The target is a reactive intermediate/imine deaminase from Microbacteriaceae, and the sequence used here may represent one domain of it. The binding site spans a helical surface and its neighbouring loops, and the binder is a nanobody.

Target sequence: MTGPDRSGRPEAVLRRIPAEAEADALSADAVVVAGTVYSTVIPTDEHDELAGSTIESQAEQAIANLDAVLRSAGSDLASIAHLTIHLTDISRDRAGFNAVYREWFPSDRVPVRCAVGVAALARPGMLVELTAIAAVTAPSGR

Starting nanobody: QVQLQESGGGLVQAGGSLRLSCAASGSITSKDVMGWYRQAPGKQREFVAISIRKYTFYAGSVKGRFTISRDNAKNTVYLQMNSLEPEDTAVYYCNVTENFKDYWGQGTQVTVSA

The predicted pose of the binder on its target:
């Protein structure tokens, strides 16, 4: 139901990506609500395998995955408002992550960001997971 | 400033194939994002495929049937569409993002008859 509930309050309209979830799916790739995109990505390649064992290879894959998911939702990397960077070994890997990050995020369009160390992520060997809150971009032309 | 020209659309029977091309004028580098979107009647424009540097990404509904490729020397992106279904009927738009600015082509019609 996308209209008001019986209390007269409007209900939020959410657009999930993909629109049809896999059986037993626990999460969408992205959700769009009120012009805002919410997404998280992990550093898996086209075969659903972790992209190598280094922070540099995983960071690049994760950032590329994020740009693709955001673009599927009408957004992009430059439209990220807030980026949370989860690292399983922040003291070892923050510098390597940042080196890759600089190649993808122009310095005049950086998001608010938070880098945190976490004890583990969902898959063995996964070094990084990215959570983004982004704006849907206005259409170019027309 | 980038100008885009799509070609290759048309009418095809279900199960058939088409190859779309999009030639970009102006300065396009390997770091620029190139891709394809589509809009069916009464629906919002939706993501089909994009090429981001060395990576390619596809909408779930076309994965395995469509292939995006690019020829950076010709500033051209292609969409090979195989095993077409009536649900693929739409106007297909080429998109290029250069220096975080989006450019769109005029679109090319693809119609898949049952």
């Amino acid at each position: 139901m996308t209209g008001p509930d019986r209390s007269g309050r409007p209900e939020a309209v959410l657009r999930r990506i993909p629109a049809e979830a896999e059986a037993d799916a626990l999460s969408a790739d992205a959700v769009v609500v009120a012009g805002t995109v919410y997404s998280t990505v992990i550093p898996t390649d086209e075969h659903d395998e972790l992209a190598g064992s280094t922070i540099e290879s995983q960071a690049e894959q994760a950032i590329a995955n994020l740009d693709a998911v955001l673009r599927s939702a009408g957004s992009d990397l430059a439209s990220i408002a807030h980026l949370t960077i989860h690292l399983t070994d922040i003291s070892r890997d923050r510098a390597g992550f940042n080196a890759v990050y600089r190649e993808w995020f122009p310095s005049d369009r950086v998001p608010v960001r938070c880098a945190v160390g976490v004890a583990a992520l969902a898959r063995p060997g996964m070094l990084v997971e990215l959570t983004a809150i982004a704006a849907v971009t206005a259409p170019s032309g027309r | 400033q980038v100008q885009l020209q799509e070609s290759g659309g048309g009418l095809v029977q279900a199960g058939g194939s088409l190859r779309l091309s999009c030639a970009a004028s102006g300065s396009i580098t390997s770091k620029d994002v190139m891709g394809w979107y589509r809009q069916a009647p009464g629906k919002q424009r939706e993501f089909v495929a994009i090429s981001i540097r060395k990576y390619t990404f596809y909408a779930g509904s076309v994965k395995g049937r469509f292939t995006i490729s690019r020829d950076n020397a010709k500033n051209t992106v292609y969409l090979q569409m195989n095993s077409l279904e009536p649900e693929d009927t739409a106007v297909y738009y080429c998109n290029v993002t250069e220096n975080f600015k989006d450019y769109w082509g005029q679109g090319t019609q693809v119609t898949v008859s049952a």

Residues are numbered sequentially along each chain, not by an antibody scheme. All structures and binding outcomes here are computational estimates, and none has been measured.

In the starting model, the nanobody's CDR2 lies against the target's helices. Binder I50, I52, Y55 and F57 cover a patch around target A64, A68 and W104, while binder R53 and K54 reach target E103 and E60. In CDR3, T97 hydrogen-bonds to target R71, F100 rests on target A78 and P106, and D102 sits near target D76. Each round mutates the working design, meaning the best nanobody so far.

Round 1. In which direction, if any, do the CDR2 mutations I52L and Y55E move binding?

Result: Predicted binding falls sharply, and the starting nanobody remains the working design. Binder I52 originally touches target D67, A68 and W104. Binder Y55 lies against target E60, Q61, A64 and W104 and hydrogen-bonds to E60. The variant cannot be placed reliably on the target. Replacing an aromatic ring with a negative charge beside E60 is a plausible cause, though the leucine may contribute.

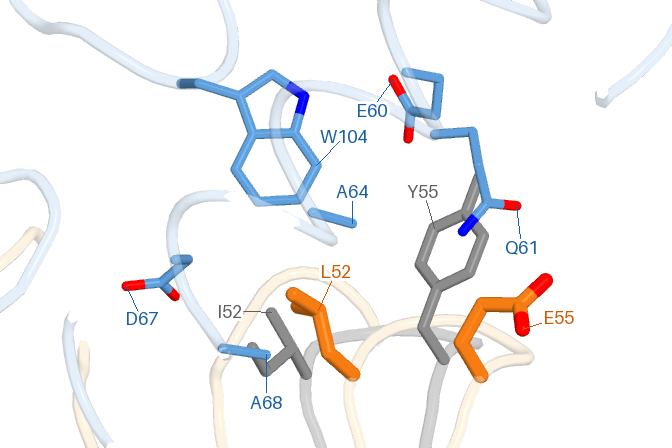
Binder Y55E and I52L, with old side chains in gray and new ones in orange, beside target E60, Q61, A64, D67, A68 and W104 in blue. Dashes in these pictures mark polar contacts in a single prediction; the text counts only contacts that most of the models share.

Round 2. Are R53I and F57S, both in CDR2, likely to reinforce the interaction?

Result: No, they are predicted to undermine it severely, and neither is kept. Binder R53 hydrogen-bonds to the backbone of target E103 and leans on W104, while binder F57 covers target A64, N65 and A68. No dependable binding arrangement emerges for the variant. Isoleucine has no side-chain hydrogen-bond donor and serine offers little nonpolar surface, so either loss could matter.

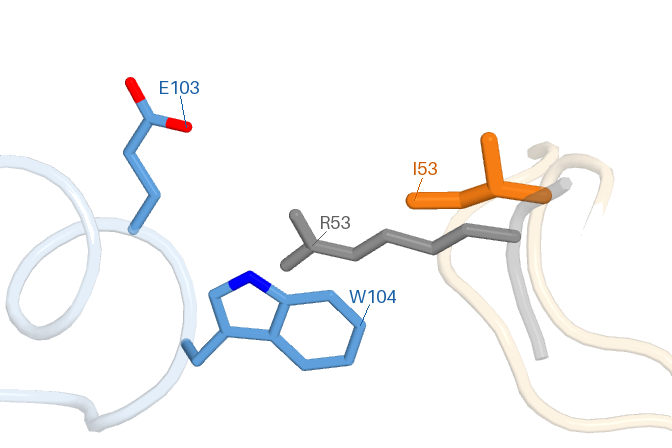
Binder R53I, superimposed on the earlier design's pose, near target E103 and W104.

Round 3. Does T56L in CDR2 come out better, worse or tied?

Result: Better, by prediction, and T56L enters the working design. Neither threonine nor leucine makes lasting contact with the target here. Elsewhere, binder K54 loses its salt bridge to target E60, and binder Y55 stops touching target W104. These contacts do not explain the gain.

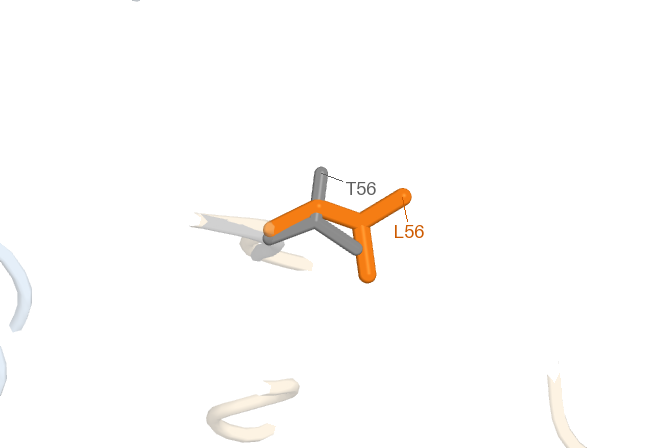
Binder T56L, with no target residue near enough to be drawn.

Round 4. Which way, if at all, does binding shift with F100W in CDR3?

Result: Predicted binding stays about the same, so the working design keeps F100. The phenylalanine touches target A78 and P106, and the larger tryptophan also reaches L77 and R109. These target loops seem to have room for a bigger ring, but the wider contact brings no clear benefit.

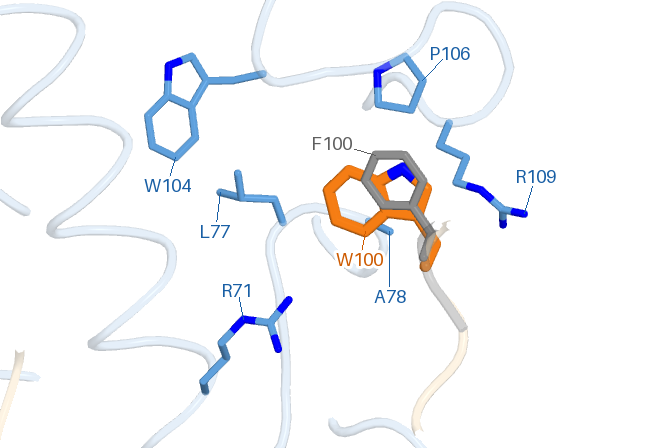
Binder F100W among target R71, L77, A78, W104, P106 and R109.

Round 5. Would R53K, Y55K and F100L together strengthen the interaction?

Result: No, it is expected to be far weaker, and the set is dropped. In the working design, binder R53 engages target E103 and W104, binder Y55 meets target E60, Q61 and A64, and binder F100 sits on the target loops. The variant has no trustworthy pose. Lysine might seem a good partner for the nearby glutamates, but it reproduces neither tyrosine's ring nor arginine's flat hydrogen-bonding group. The loss cannot be assigned to any single mutation.

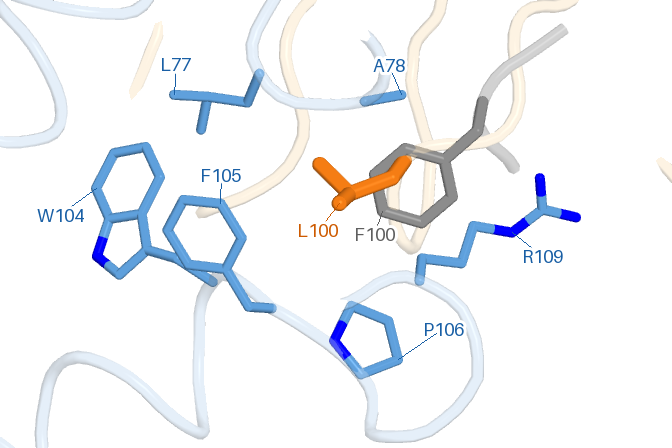
Binder F100L with target L77, A78, W104, F105, P106 and R109.

Round 6. Is F57W in CDR2 a gain, a loss or a tie?

Result: A large predicted loss, so F57 stays. Tryptophan retains contact with target N65 and A68 but exchanges A64 for V69. Small alanine side chains leave a shallow surface on a helix, and this one may fit a phenyl ring better than a bulkier indole.

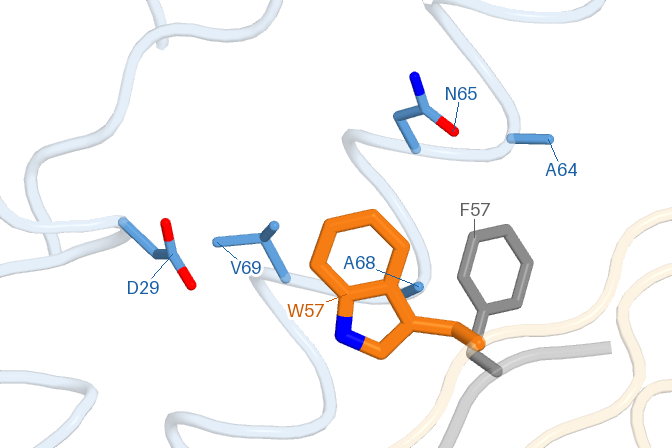
Binder F57W beside target D29, A64, N65, A68 and V69.

Round 7. How does binding respond to R53T, Y55F and F57L in CDR2?

Result: Modelled binding deteriorates greatly, and the working design is unchanged. The mutations remove the arginine that bonds to the backbone of target E103, the hydroxyl that bonds to target E60, and the ring over target A64, N65 and A68. The variant's placement is too uncertain to show new contacts or reveal which change matters most.

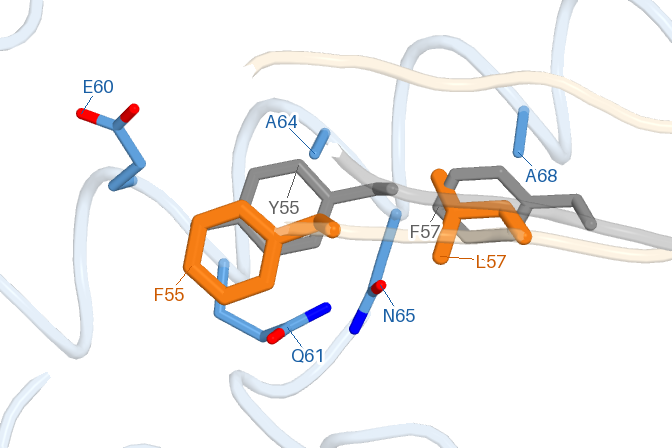
Binder F57L and Y55F along target E60, Q61, A64, N65 and A68.

Round 8. Is the interaction likely to benefit from R53I in CDR2 with N95Q in CDR3?

Result: No, the prediction is much poorer, and both are discarded. Binder N95 only grazes target R71, whereas the longer glutamine hydrogen-bonds to it. Binder I53 touches target E60 and W104 but lacks arginine's bond to the E103 backbone. Losing a positive charge beside acidic residues may be costly, and a new hydrogen bond does not establish that the glutamine helps.

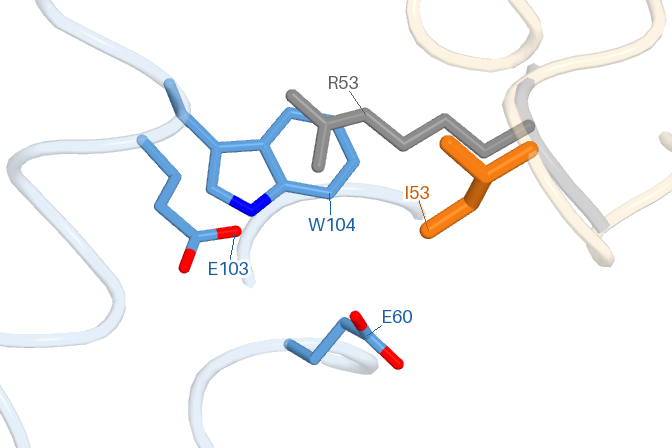
Binder R53I near target E60, E103 and W104.

Round 9. Do Y55L and F57D leave the design better, worse or level?

Result: Far worse in predicted binding, and neither is carried forward. Binder L55 shifts to target A64, N65 and A68, giving up tyrosine's contacts with E60 and Q61. Binder D57 merely brushes target A68. Binder R53 trades its backbone bond for a salt bridge to target E60, and binder F100 gains contact with target W104. Stripping both rings from the alanine patch and putting a charge beside it probably outweighs those additions.

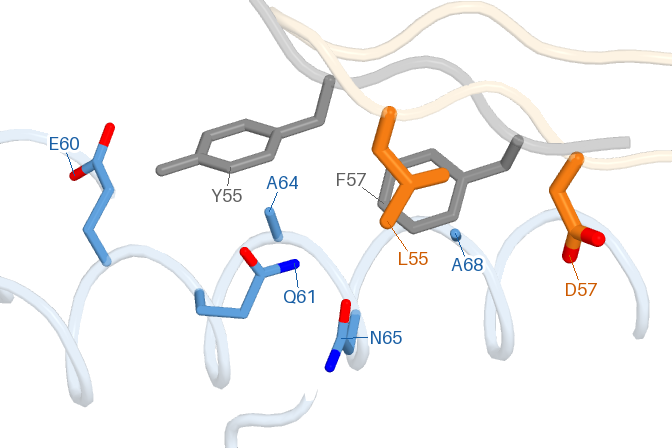
Binder Y55L and F57D facing target E60, Q61, A64, N65 and A68.

Round 10. In which direction do Y55F in CDR2 and D102N in CDR3 take binding?

Result: Predicted binding improves, and both join T56L in the working design. Binder F55 loses the hydrogen bond to target E60 but still lies against E60, Q61 and A64, and binder K54 regains its salt bridge to E60. Binder N102 lightly touches target R71 and D76, without aspartate's negative charge next to D76. Relief of that repulsion is a reasonable explanation, although the two mutations are not tested separately.

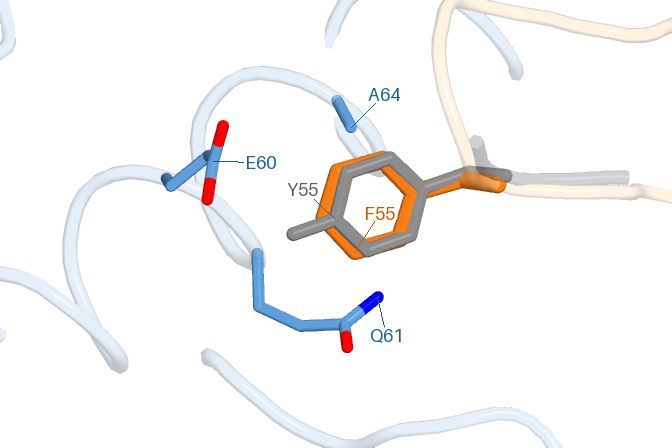
Binder Y55F next to target E60, Q61 and A64.

Round 11. Should F55T, T97P and N102L be expected to reinforce the interaction?

Result: No, the computed interaction is greatly weakened, and all are set aside. Threonine removes the ring lying on target E60, Q61 and A64. Proline removes the hydroxyl that bonds to target R71 and restricts the CDR3 backbone, while leucine replaces a polar group near target R71 and D76. Any of these could hurt, and there is no reliable model of the complex to distinguish them.

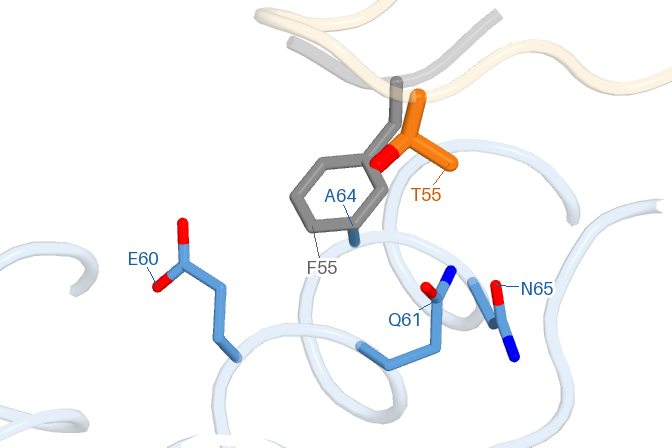
Binder F55T with target E60, Q61, A64 and N65.

Round 12. Does the combination of I50P, R53Y and F100W win, lose or tie?

Result: It is predicted to lose by a wide margin, so the working design stands. Beforehand, binder I50 touches target A68 and R71, binder R53 engages target E103 and W104, and binder F100 contacts target A78, P106 and now R109. The variant finds no convincing pose. Because F100W alone is roughly neutral in round 4, suspicion falls on the lost arginine or on proline distorting the start of CDR2.

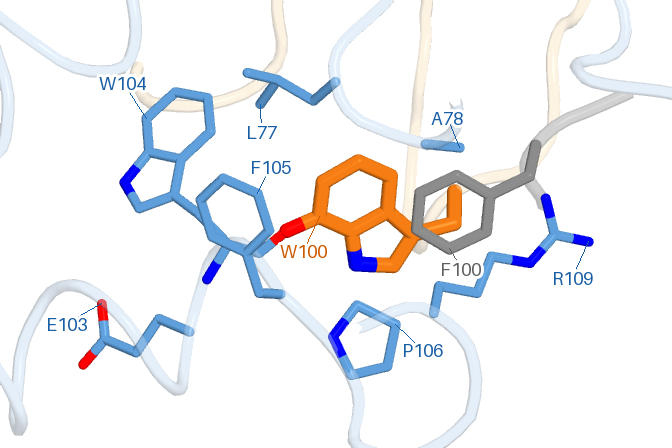
Binder F100W beside target L77, A78, E103, W104, F105, P106 and R109.

Round 13. What happens to binding with F57V and F100K?

Result: Computed binding drops steeply, and both phenylalanines stay. Valine offers less surface to cover target A64, N65 and A68. Lysine brings a positive charge to the position that meets target A78, P106 and the positive R109. Both look like poor matches, but the variant's contacts cannot be established.

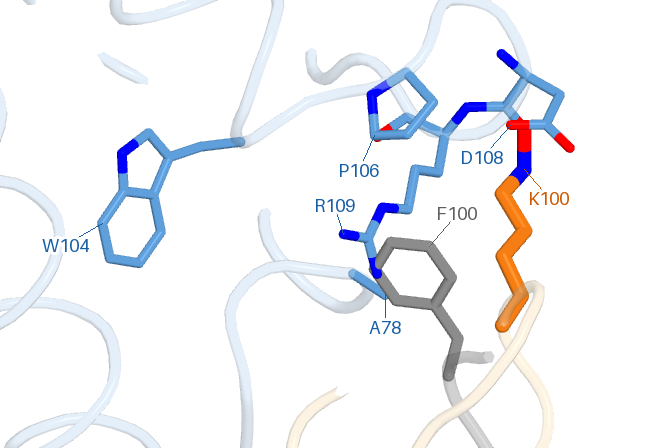
Binder F100K near target A78, W104, P106, D108 and R109.

Round 14. Are R53K, F57Y and N102F likely to tighten the interaction?

Result: No, they are predicted to weaken it, and none is adopted. Binder Y57 preserves phenylalanine's packing and adds hydrogen bonds to the backbone of target A64 and N65 and to the N65 side chain. However, binder K53 keeps only the contact with target W104, and binder F102 sets a nonpolar ring against the charged target D76. Those changes may outweigh the new bonds, which must also repay the cost of shedding water.

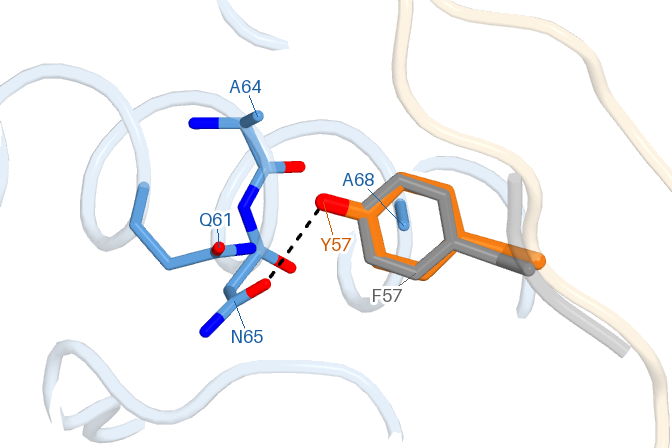
Binder F57Y alongside target Q61, A64, N65 and A68.

Round 15. Is R53I on its own better, worse or a tie?

Result: Worse, according to the prediction, so R53 is retained. Isoleucine still touches target W104 but cannot bond to the E103 backbone, and binder T97 loses its packing against target R71. This isolated mutation suggests that nonpolar contact is only part of arginine's contribution, with its charged, hydrogen-bonding tip also mattering.

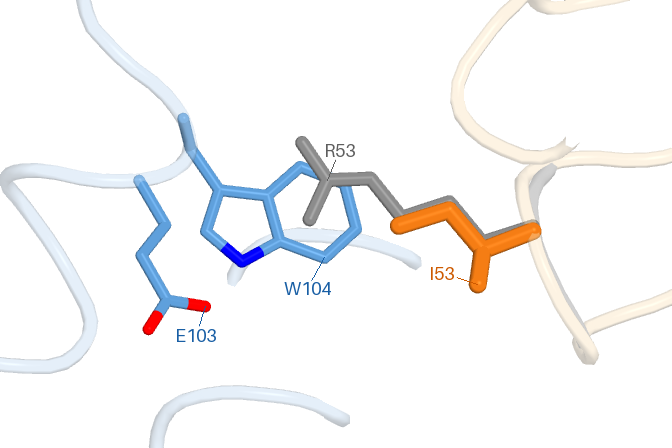
Binder R53I beside target E103 and W104.

Round 16. Which way does binding move with I52V in CDR2 plus F100L and K101R in CDR3?

Result: Predicted binding improves, and all three enter the working design. Binder V52 keeps contact with target W104 but leaves D67 and A68. Binder L100 adds target L77 and F105 to the existing contacts with A78, P106 and R109. Where binder K101 has no lasting contact, R101 forms a salt bridge to target D108 and lies against R109 despite their like charges.

Elsewhere, binder framework residues Y37 and F47 engage target R71, by a hydrogen bond and by packing respectively, as binder T97 loses its packing there. Binder R53 gives up its bond to the target E103 backbone and takes over the E60 salt bridge from binder K54. A closer fit to the target loops may explain the gain, but no mutation can be credited alone.

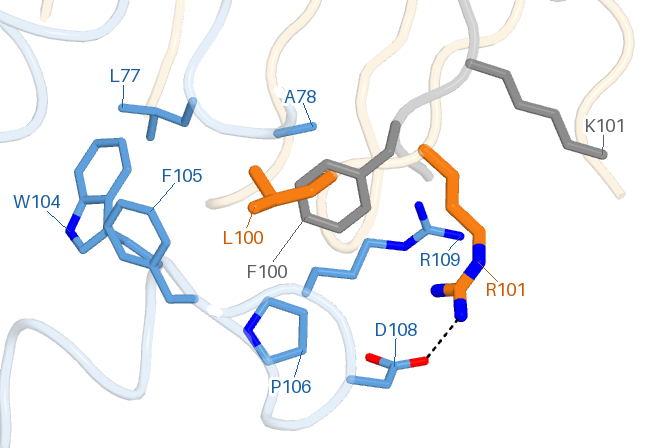
Binder F100L and K101R among target L77, A78, W104, F105, P106, D108 and R109.

The best design overall is the one from round 16, carrying I52V, Y55F, T56L, F100L, K101R and D102N. It is predicted to bind far better than the starting nanobody, and its interface is modelled with confidence.

Final nanobody: QVQLQESGGGLVQAGGSLRLSCAASGSITSKDVMGWYRQAPGKQREFVAISVRKFLFYAGSVKGRFTISRDNAKNTVYLQMNSLEPEDTAVYYCNVTENLRNYWGQGTQVTVSA

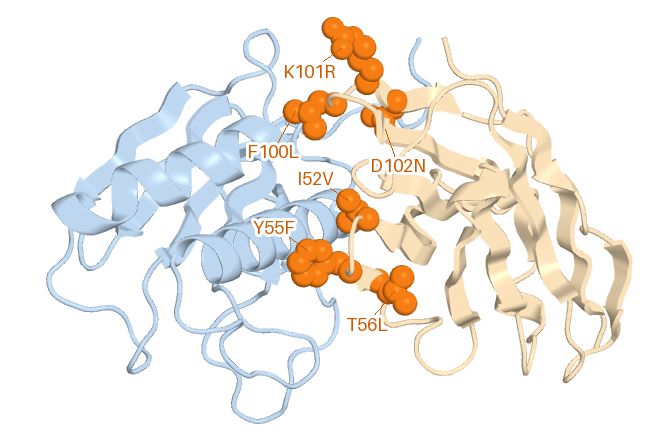
The whole final complex, with the target in pale blue, the binder in pale orange and side chains that differ from the start as orange spheres.

On this target's helices, the predictions favor nonpolar cover: phenylalanines at binder positions 55 and 57 over the patch around target A64 and A68, supported by aliphatic residues at binder 50 and 52. They favor arginine at binder 53, which in the final model rests on target W104 and forms salt bridges with E60 and E103. Leucine at binder 56 also helps, for reasons the contacts do not show. Target R71 takes hydrogen bonds from binder Y37, N95 and T97, with binder F47 and I50 packed against it.

At the target's loops, the favored combination is a hydrophobic residue such as leucine at binder 100, arginine at binder 101 to meet target D108, and neutral asparagine at binder 102, which ends up hydrogen-bonded to target D76. The predictions argue most directly against putting isoleucine at binder 53 or tryptophan at binder 57. From combined mutations, and so less certainly, they also argue against removing the rings at binder 55 and 57, placing charges at binder 55, 57 or 100, introducing proline at binder 50 or 97, and leaving an acidic side chain beside target D76.